The binder covers a largely hydrophobic surface of a bacterial STAS/SEC14 domain-containing protein. Helices and neighbouring loops present aromatic rings, leucines and isoleucines, interspersed with lysines and glutamates, and the binder, a 69-residue miniprotein, lays two helices across them.

Target sequence: MLELIDIGNEKAVAYRLGGKITEDEMTLILSALKEKIENYGEVFIYQEIESFGGVEFDAIVDEIKFFFDVGISNITRIAVVTQKKWLHKIVDLESKLLKLKKIDMKSFSIDNKNKAIEFLKNK

Starting binder sequence: QKLSQEEVIIALIGFNHLIIAEAYREYKEAVDDDDDDDDDDDDDKLEKRFDKAYDEYAPLVDEVLKLLQ

Structure prediction before any mutation:
Amino acid sequence: MLELIDIGNEKAVAYRLGGKITEDEMTLILSALKEKIENYGEVFIYQEIESFGGVEFDAIVDEIKFFFDVGISNITRIAVVTQKKWLHKIVDLESKLLKLKKIDMKSFSIDNKNKAIEFLKNK
Amino acid sequence: QKLSQEEVIIALIGFNHLIIAEAYREYKEAVDDDDDDDDDDDDDKLEKRFDKAYDEYAPLVDEVLKLLQ
């Protein structure tokens, strides 16, 4: 399940995910990212993950192809909002890799949504 | 052909997502083969599989970070 949301930031693609992540849902996210990059030269990501029910392999393939084609440097800030402890660990691991490209990625608990939105505002 | 630093980072993140998807698939196979109605602990069982995968994968990421820096 994918729900696009508005966090009041023109450079952000913001959404809520739950259950299984499908290829069609990934395509919508990637298209929104591309549009922001074309319009502003950069994009911020705000991602709420309520639950996890798997990911279609074609969605992961599309994600990898997209970033190989477009590059990753135009994604400059990523906020992940979740209550899942294992997702906080994943975010910590990915943030180490992304920092090499000057990309700031951070996770927040559901209680701290406003801090996540604030994290994306000041760039 | 040699991968750029950016391409290595993209590949590692993609591989991490494949590991997460595979951990979920293995979890579902175990739950579906076991006719146990213990659905209340599904998130804890899944978390244990992710923790195991994380413990194996995180040291590899740390080693690659040393090589890329």
């Amino acid at each position: 399940m994918l729900e696009l949301i508005d966090i009041g930031n023109e450079k952000a693609v913001a959404y809520r995910l739950g259950g299984k992540i499908t290829e069609d849902e990934m395509t919508l996210i990637l298209s929104a990212l591309k549009e922001k990059i074309e319009n502003y030269g950069e994009v911020f990501i705000y991602q709420e993950i309520e639950s996890f029910g798997g990911v279609e392999f074609d969605a992961i393939v599309d994600e990898i192809k997209f970033f190989f084609d477009v590059g990753i440097s135009n994604i400059t800030r990523i906020a992940v909002v979740t209550q899942k402890k294992w997702l906080h660990k994943i975010v910590d691991l990915e943030s180490k890799l992304l920092k090499l490209k000057k990309i700031d990625m951070k996770s927040f608990s559901i209680d701290n949504k406003n801090k996540a939105i604030e994290f994306l505002k000041n760039k | 052909q040699k991968l750029s630093q950016e391409e290595v980072i993209i590949a590692l993140i993609g591989f991490n997502h494949l590991i997460i998807a595979e951990a979920y698939r293995e979890y579902k196979e175990a739950v579906d083969d076991d006719d146990d109605d213990d659905d209340d602990d599904d998130d804890d069982k899944l978390e244990k599989r992710f923790d195991k995968a994380y413990d194996e994968y995180a040291p590899l990421v740390d080693e690659v970070l040393k090589l890329l820096q």

All structures and changes in binding described here are computed, not measured. Each candidate makes swaps in the baseline, the best binder so far.

## Candidate 1: positions 20 and 24

The binder bearing I20->K and Y24->S is predicted to fall far short of the starting baseline. Originally, I20 rests against target F52, W86 and I90, and Y24 covers target F52, G53 and G54. The variant cannot be placed reliably, plausibly because it puts a charge in a hydrophobic cluster while removing a nearby ring.

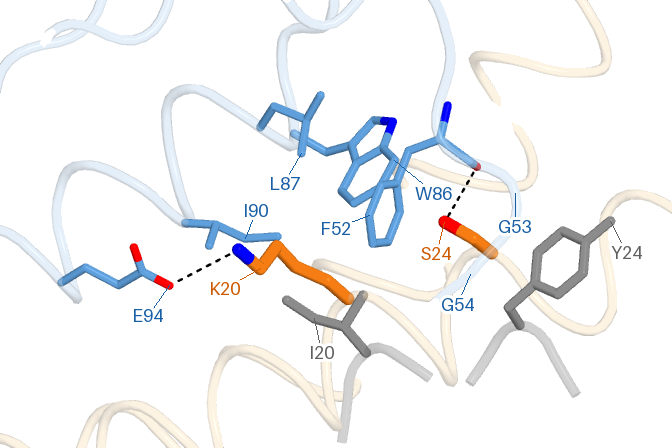
I20->K and Y24->S near target F52, G53, G54, W86 and I90, with old side chains gray, new ones orange and target residues blue. Here and below, any dashes link polar atoms that lie close in one sampled model; the text goes by what most predictions agree on, which may be fewer bonds.

## Candidate 2: positions 7 and 20

When E7->Q and I20->L are applied, predicted binding strengthens greatly. Both positions keep their target partners: F68 for Q7, and F52, W86 and I90 for L20. Elsewhere, binder L3 reaches target F68, binder Y54 reaches target I90, and binder Y57 replaces H17 in hydrogen bonding to target E94, while binder D62 loses its salt bridge to target K96. A neutral amide beside a ring, or leucine's different branching, may let the helices settle better. Both swaps enter the baseline.

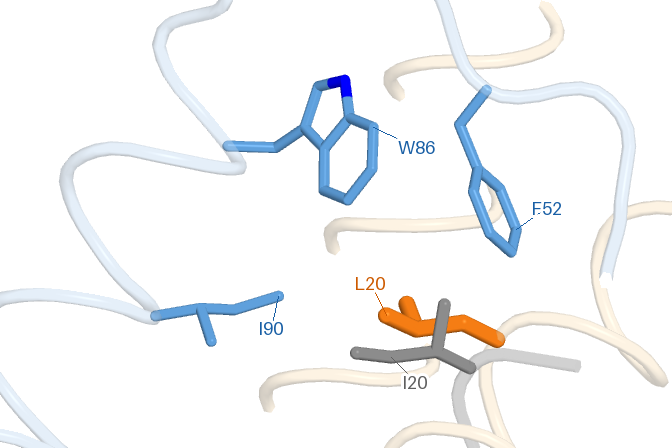
I20->L beside target F52, W86 and I90.

## Candidate 3: positions 9 and 51

Given I9->L and D51->F, the model expects greatly diminished binding. In the baseline, I9 lies against target L97 and K101, and D51 forms a salt bridge with target K89. No dependable complex emerges. Phenylalanine cannot preserve the charge pair, though the altered shape at position 9 may also matter.

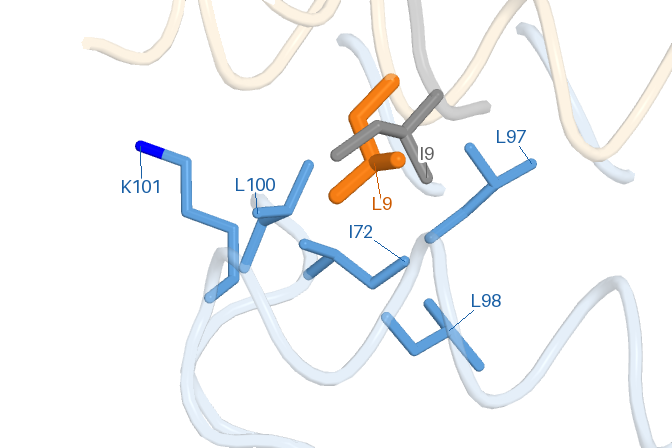
I9->L among target I72, L97, L98, L100 and K101.

## Candidate 4: positions 24 and 61

The binder bearing Y24->F and V61->T is predicted to underperform the baseline by a wide margin. F24 still covers target F52, G53 and G54, and T61 still meets target L93 and L97, so local contacts do not explain the drop. However, the contacts gained and lost in candidate 2 all revert, suggesting that removing one hydroxyl, or adding another beside leucines, shifts the overall fit.

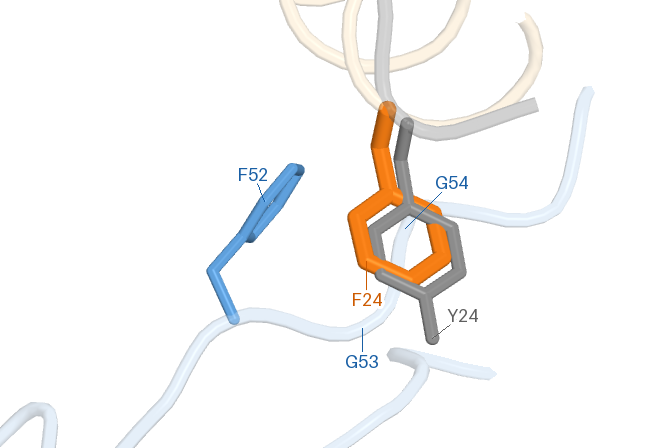
Y24->F over target F52, G53 and G54.

## Candidate 5: positions 6 and 50

When E6->Q and F50->W are applied, modelled binding weakens sharply. Baseline E6 hydrogen bonds to the backbone of target I72 and S73, and F50 sits against target F52 and W86. The variant's position is uncertain. A neutral amide may hold that backbone less well, or tryptophan may crowd the aromatic cluster.

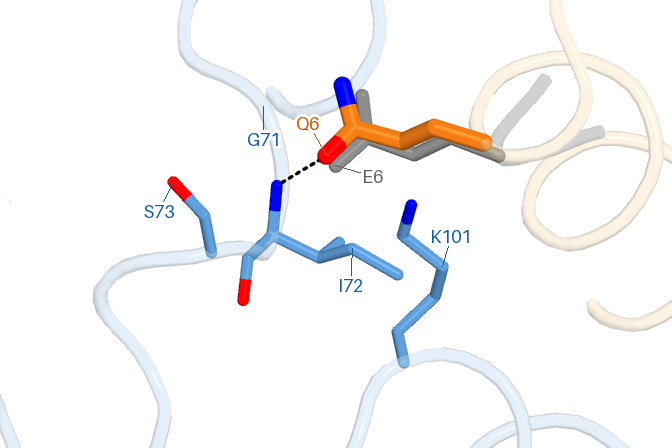
E6->Q near target G71, I72, S73 and K101.

## Candidate 6: positions 13 and 17

Given I13->M and H17->K, the model expects improved binding. M13 retains isoleucine's contacts with target E94 and L98. K17 stays against target I60 and replaces histidine's hydrogen bond to target E63 with a salt bridge and side-chain packing. Lysine's long hydrocarbon stem and charged tip appear to suit this mixed patch, although methionine may contribute too. Both swaps join the baseline.

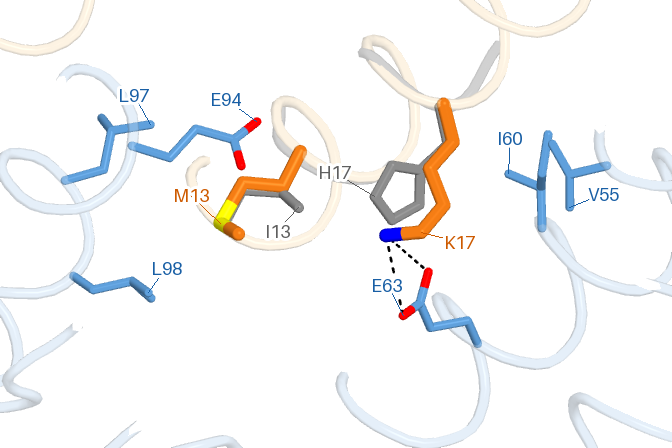
I13->M and H17->K with target I60, E63, E94 and L98.

## Candidate 7: positions 50 and 65

The binder bearing F50->Y and L65->I is predicted to trail far behind the baseline. Y50 keeps target F52 and W86 and adds a hydrogen bond to the F52 backbone, and binder D62 regains its salt bridge to target K96. I65 keeps target K96 and L97 but loses L100. That lost packing, or the cost of burying a hydroxyl, may outweigh the new polar contacts.

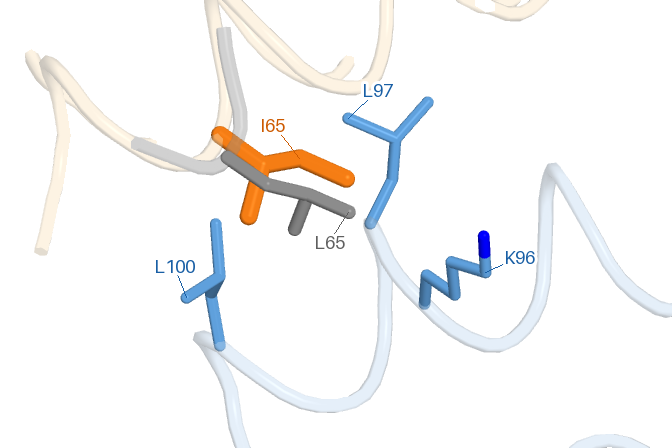
L65->I beside target K96, L97 and L100.

## Candidate 8: positions 3 and 65

When L3->A and L65->A are applied, binding is expected to weaken. Position 3 loses its contact with target F68. Where L65 lies against target K96, L97 and L100, alanine only grazes the leucines. Binder L12 also leaves target L97, while binder A58 gains target L93. The shorter side chains probably cover too little hydrophobic surface.

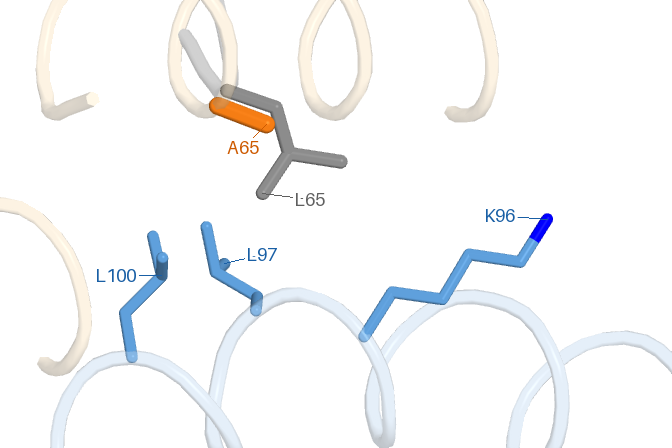
L65->A beside target K96, L97 and L100.

## Candidate 9: positions 6 and 21

Given E6->D and A21->N, the model expects essentially unaltered binding. D6 still touches target I72, but trades its hydrogen bond to that backbone and its contact with target G71 for a salt bridge to target K101. Where A21 only skims the target, N21 rests on target G54 and V55 and hydrogen bonds to the V55 backbone. Binder K17 loses its packing against target E63. Gains and losses seem to cancel, and the baseline stands.

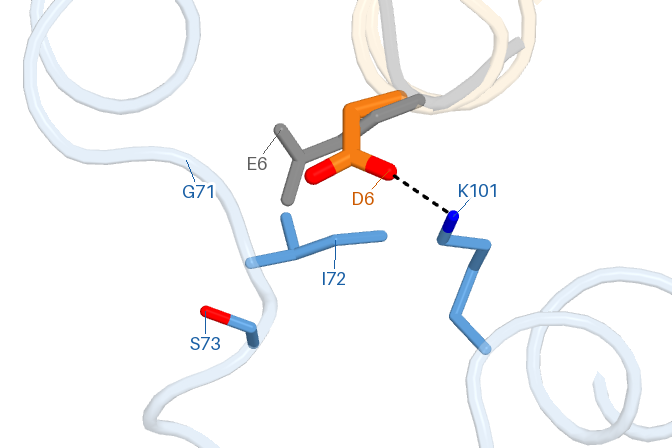
E6->D near target G71, I72, S73 and K101.

## Candidate 10: positions 17 and 20

The binder bearing K17->I and L20->D is predicted to perform far below the baseline, with no trustworthy bound arrangement. Isoleucine cannot keep K17's salt bridge to target E63, and aspartate brings a charge to where L20 meets target F52, W86 and I90. Together with candidate 1, this suggests that the cluster disfavors either charge, though neither swap at position 20 is tested alone.

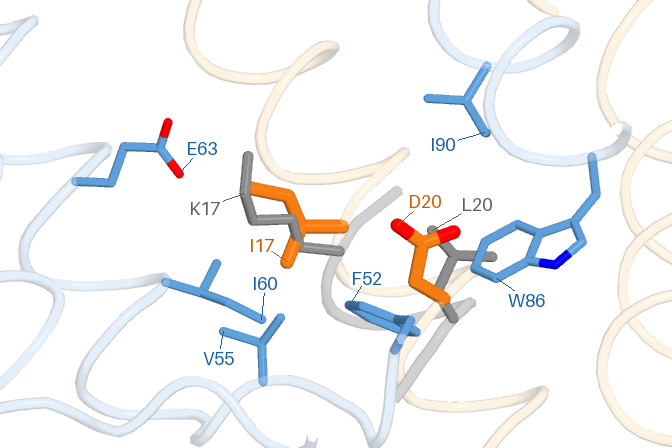
K17->I and L20->D with target F52, I60, E63, W86 and I90.

## Candidate 11: positions 17 and 50

When K17->L and F50->N are applied, computed binding weakens greatly, and the model cannot settle on a complex. Leucine lacks the charge that pairs K17 with target E63, and small, polar asparagine is probably a poor substitute for the ring against target F52 and W86.

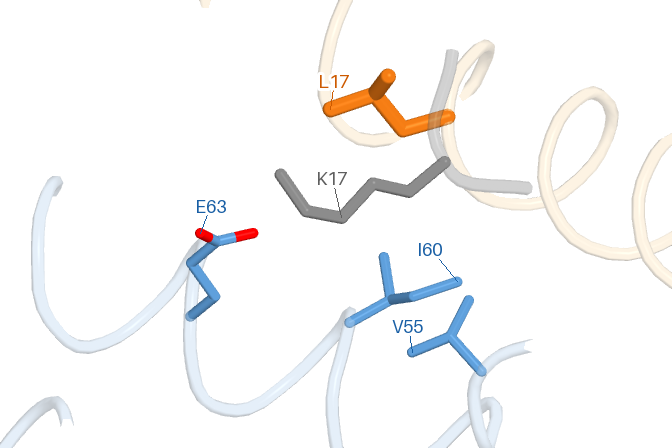
K17->L, laid onto the earlier design's pose, near target V55, I60 and E63.

## Candidate 12: positions 21 and 61

Given A21->W and V61->W, the model expects much poorer binding. A21 lightly brushes target F52, G54 and V55, whereas W21 brushes only V55. W61 keeps target L93 and L97 and adds a hydrogen bond to the L93 backbone. Meanwhile, binder L20 loses target F52 and W86, and binder K17 loses packing against target E63, suggesting that the added bulk props the interface open.

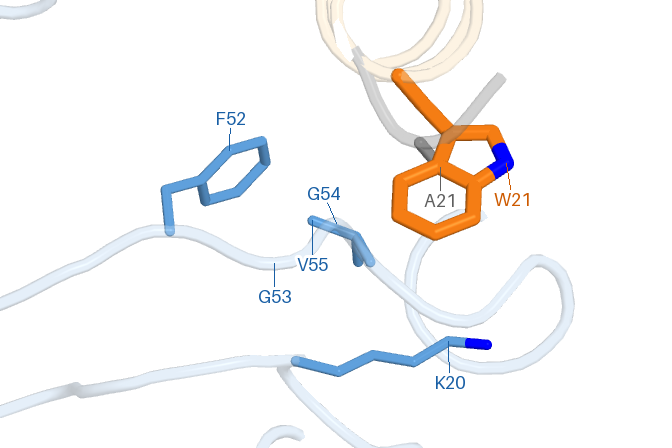
A21->W near target F52, G53, G54 and V55.

## Candidate 13: positions 12 and 54

The binder bearing L12->E and Y54->R is predicted to underperform the baseline severely. Baseline L12 contacts target L97, and Y54 spans target K89, I90 and L93. The variant has no reliable placement. Both swaps would bring charge against hydrophobic surface, and arginine may also repel target K89.

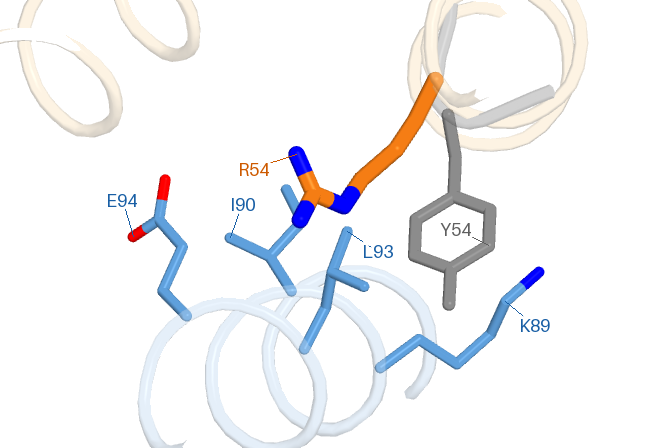
Y54->R, laid onto the earlier design's pose, near target K89, I90, L93 and E94.

## Candidate 14: positions 13 and 17

When M13->N and K17->H are applied, predicted binding drops steeply and the bound geometry becomes uncertain. In the baseline, M13 meets target E94 and L98, and K17 pairs with target E63. This binder differs from candidate 2 only at position 13, which implicates asparagine in the loss of a defined complex. It is probably too short and polar for target L98.

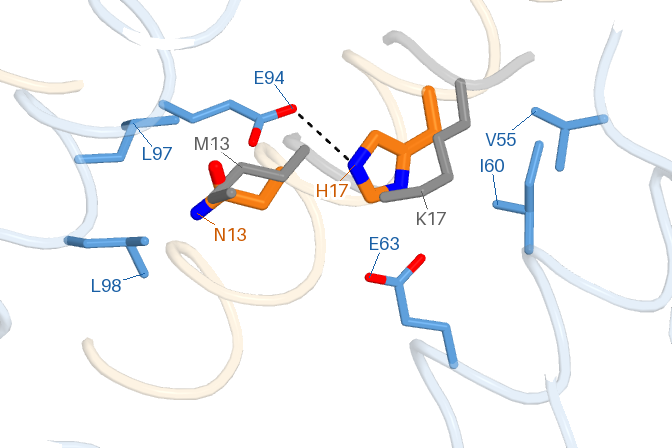
M13->N and K17->H with target I60, E63, E94 and L98.

## Candidate 15: positions 6 and 18

Given E6->L and L18->P, the model expects sharply diminished binding and finds no convincing complex. A leucine side chain cannot replace E6's hydrogen bond to the backbone of target I72. Proline may distort the binder's first helix just where L18 meets target F57 and I60.

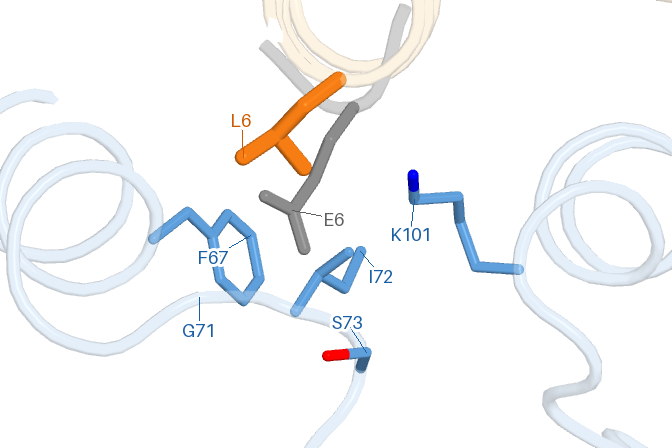
E6->L near target F67, G71, I72, S73 and K101.

## Candidate 16: positions 6 and 51

The binder bearing E6->L and D51->G is predicted to fare far worse than the baseline, and its placement is unresolved. The swaps remove the carboxylates that engage the target's I72 backbone and K89 side chain. Glycine may also loosen the binder's second helix.

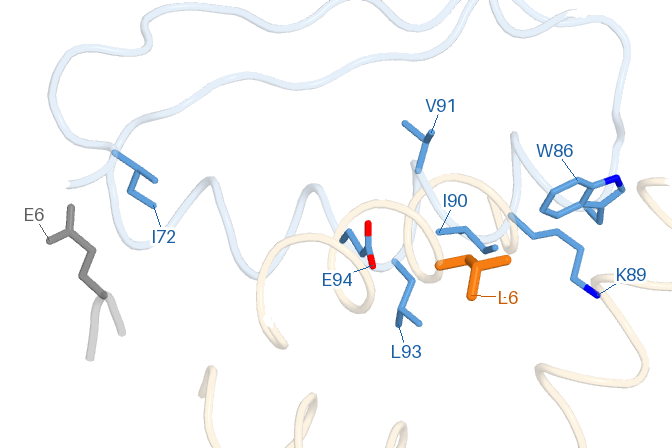
E6->L, laid onto the earlier design's pose, with target I72, W86, K89, I90 and L93.

## Candidate 17: positions 9 and 65

When I9->M and L65->D are applied, binding is expected to weaken greatly. Baseline I9 touches target L97 and K101, and L65 touches target K96, L97 and L100. No clear binding mode remains. A carboxylate against the leucines is a likely cost, although methionine's effect cannot be separated from it.

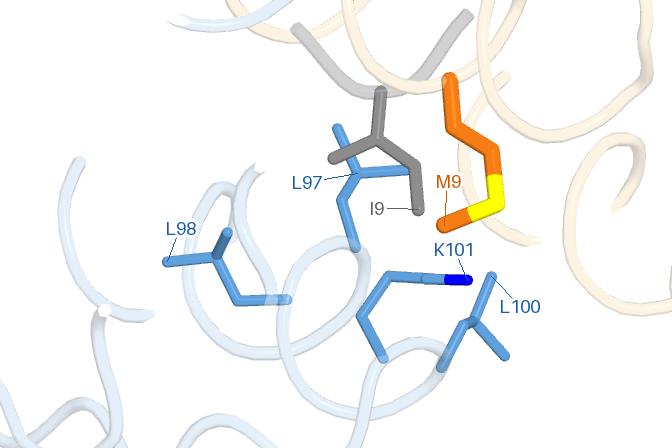
I9->M among target L97, L98, L100 and K101.

## Candidate 18: positions 9 and 12

Given I9->Y and L12->F, the model expects far weaker binding and cannot position the binder with confidence. I9 and L12 both lean on target L97 from adjacent helical turns, a space that may be too tight for aromatic rings.

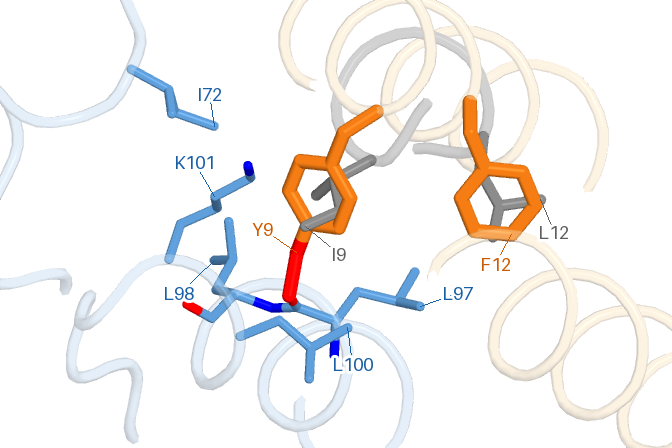
I9->Y and L12->F among target I72, L97, L98, L100 and K101.

## The resulting binder

Candidate 6 is the best design overall. It carries E7->Q, I13->M, H17->K and I20->L, and is predicted to bind far better than the starting binder.

Final sequence: QKLSQEQVIIALMGFNKLILAEAYREYKEAVDDDDDDDDDDDDDKLEKRFDKAYDEYAPLVDEVLKLLQ

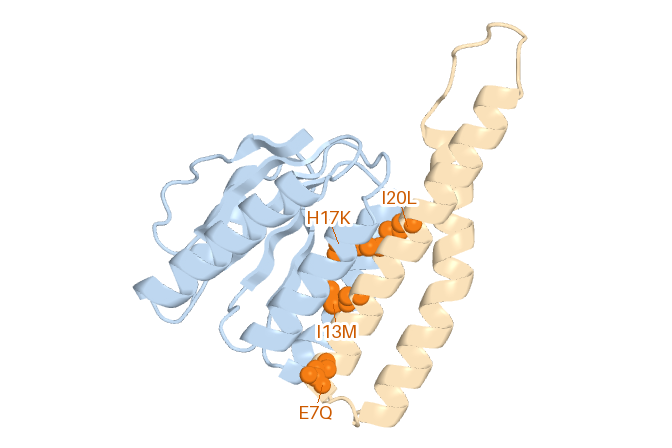
The whole final complex, with the target pale blue, the binder pale orange and side chains that differ from the start as orange spheres.

## What the predictions favor

Because the swaps come in pairs, preferences at single positions are mostly inferred. The predictions favor a closely fitted hydrophobic face, with binder L20, Y24, F50 and Y54 around the target cluster of F52, W86 and I90. Medium-sized nonpolar side chains at binder positions 9, 12, 13, 61, 65 and 68 cover the target leucines from L93 to L100, while binder L3, I10 and L18 cover the target stretch from F57 to I72, with neutral Q7 alongside.

Polar groups are favored where they have a partner: binder K17 with target E63, binder D51 with target K89, binder Y57 with target E94, and an acid at binder position 6 with the target's I72 backbone or K101.

The predictions argue against charge at binder positions 12, 20, 54 and 65, small polar residues at 13, 24 and 50, large rings at 9, 12, 21 and 61, and proline or glycine at helical contact positions. Even conservative swaps can accompany large predicted losses, and an added hydrogen bond is no assurance of a gain when existing packing is lost.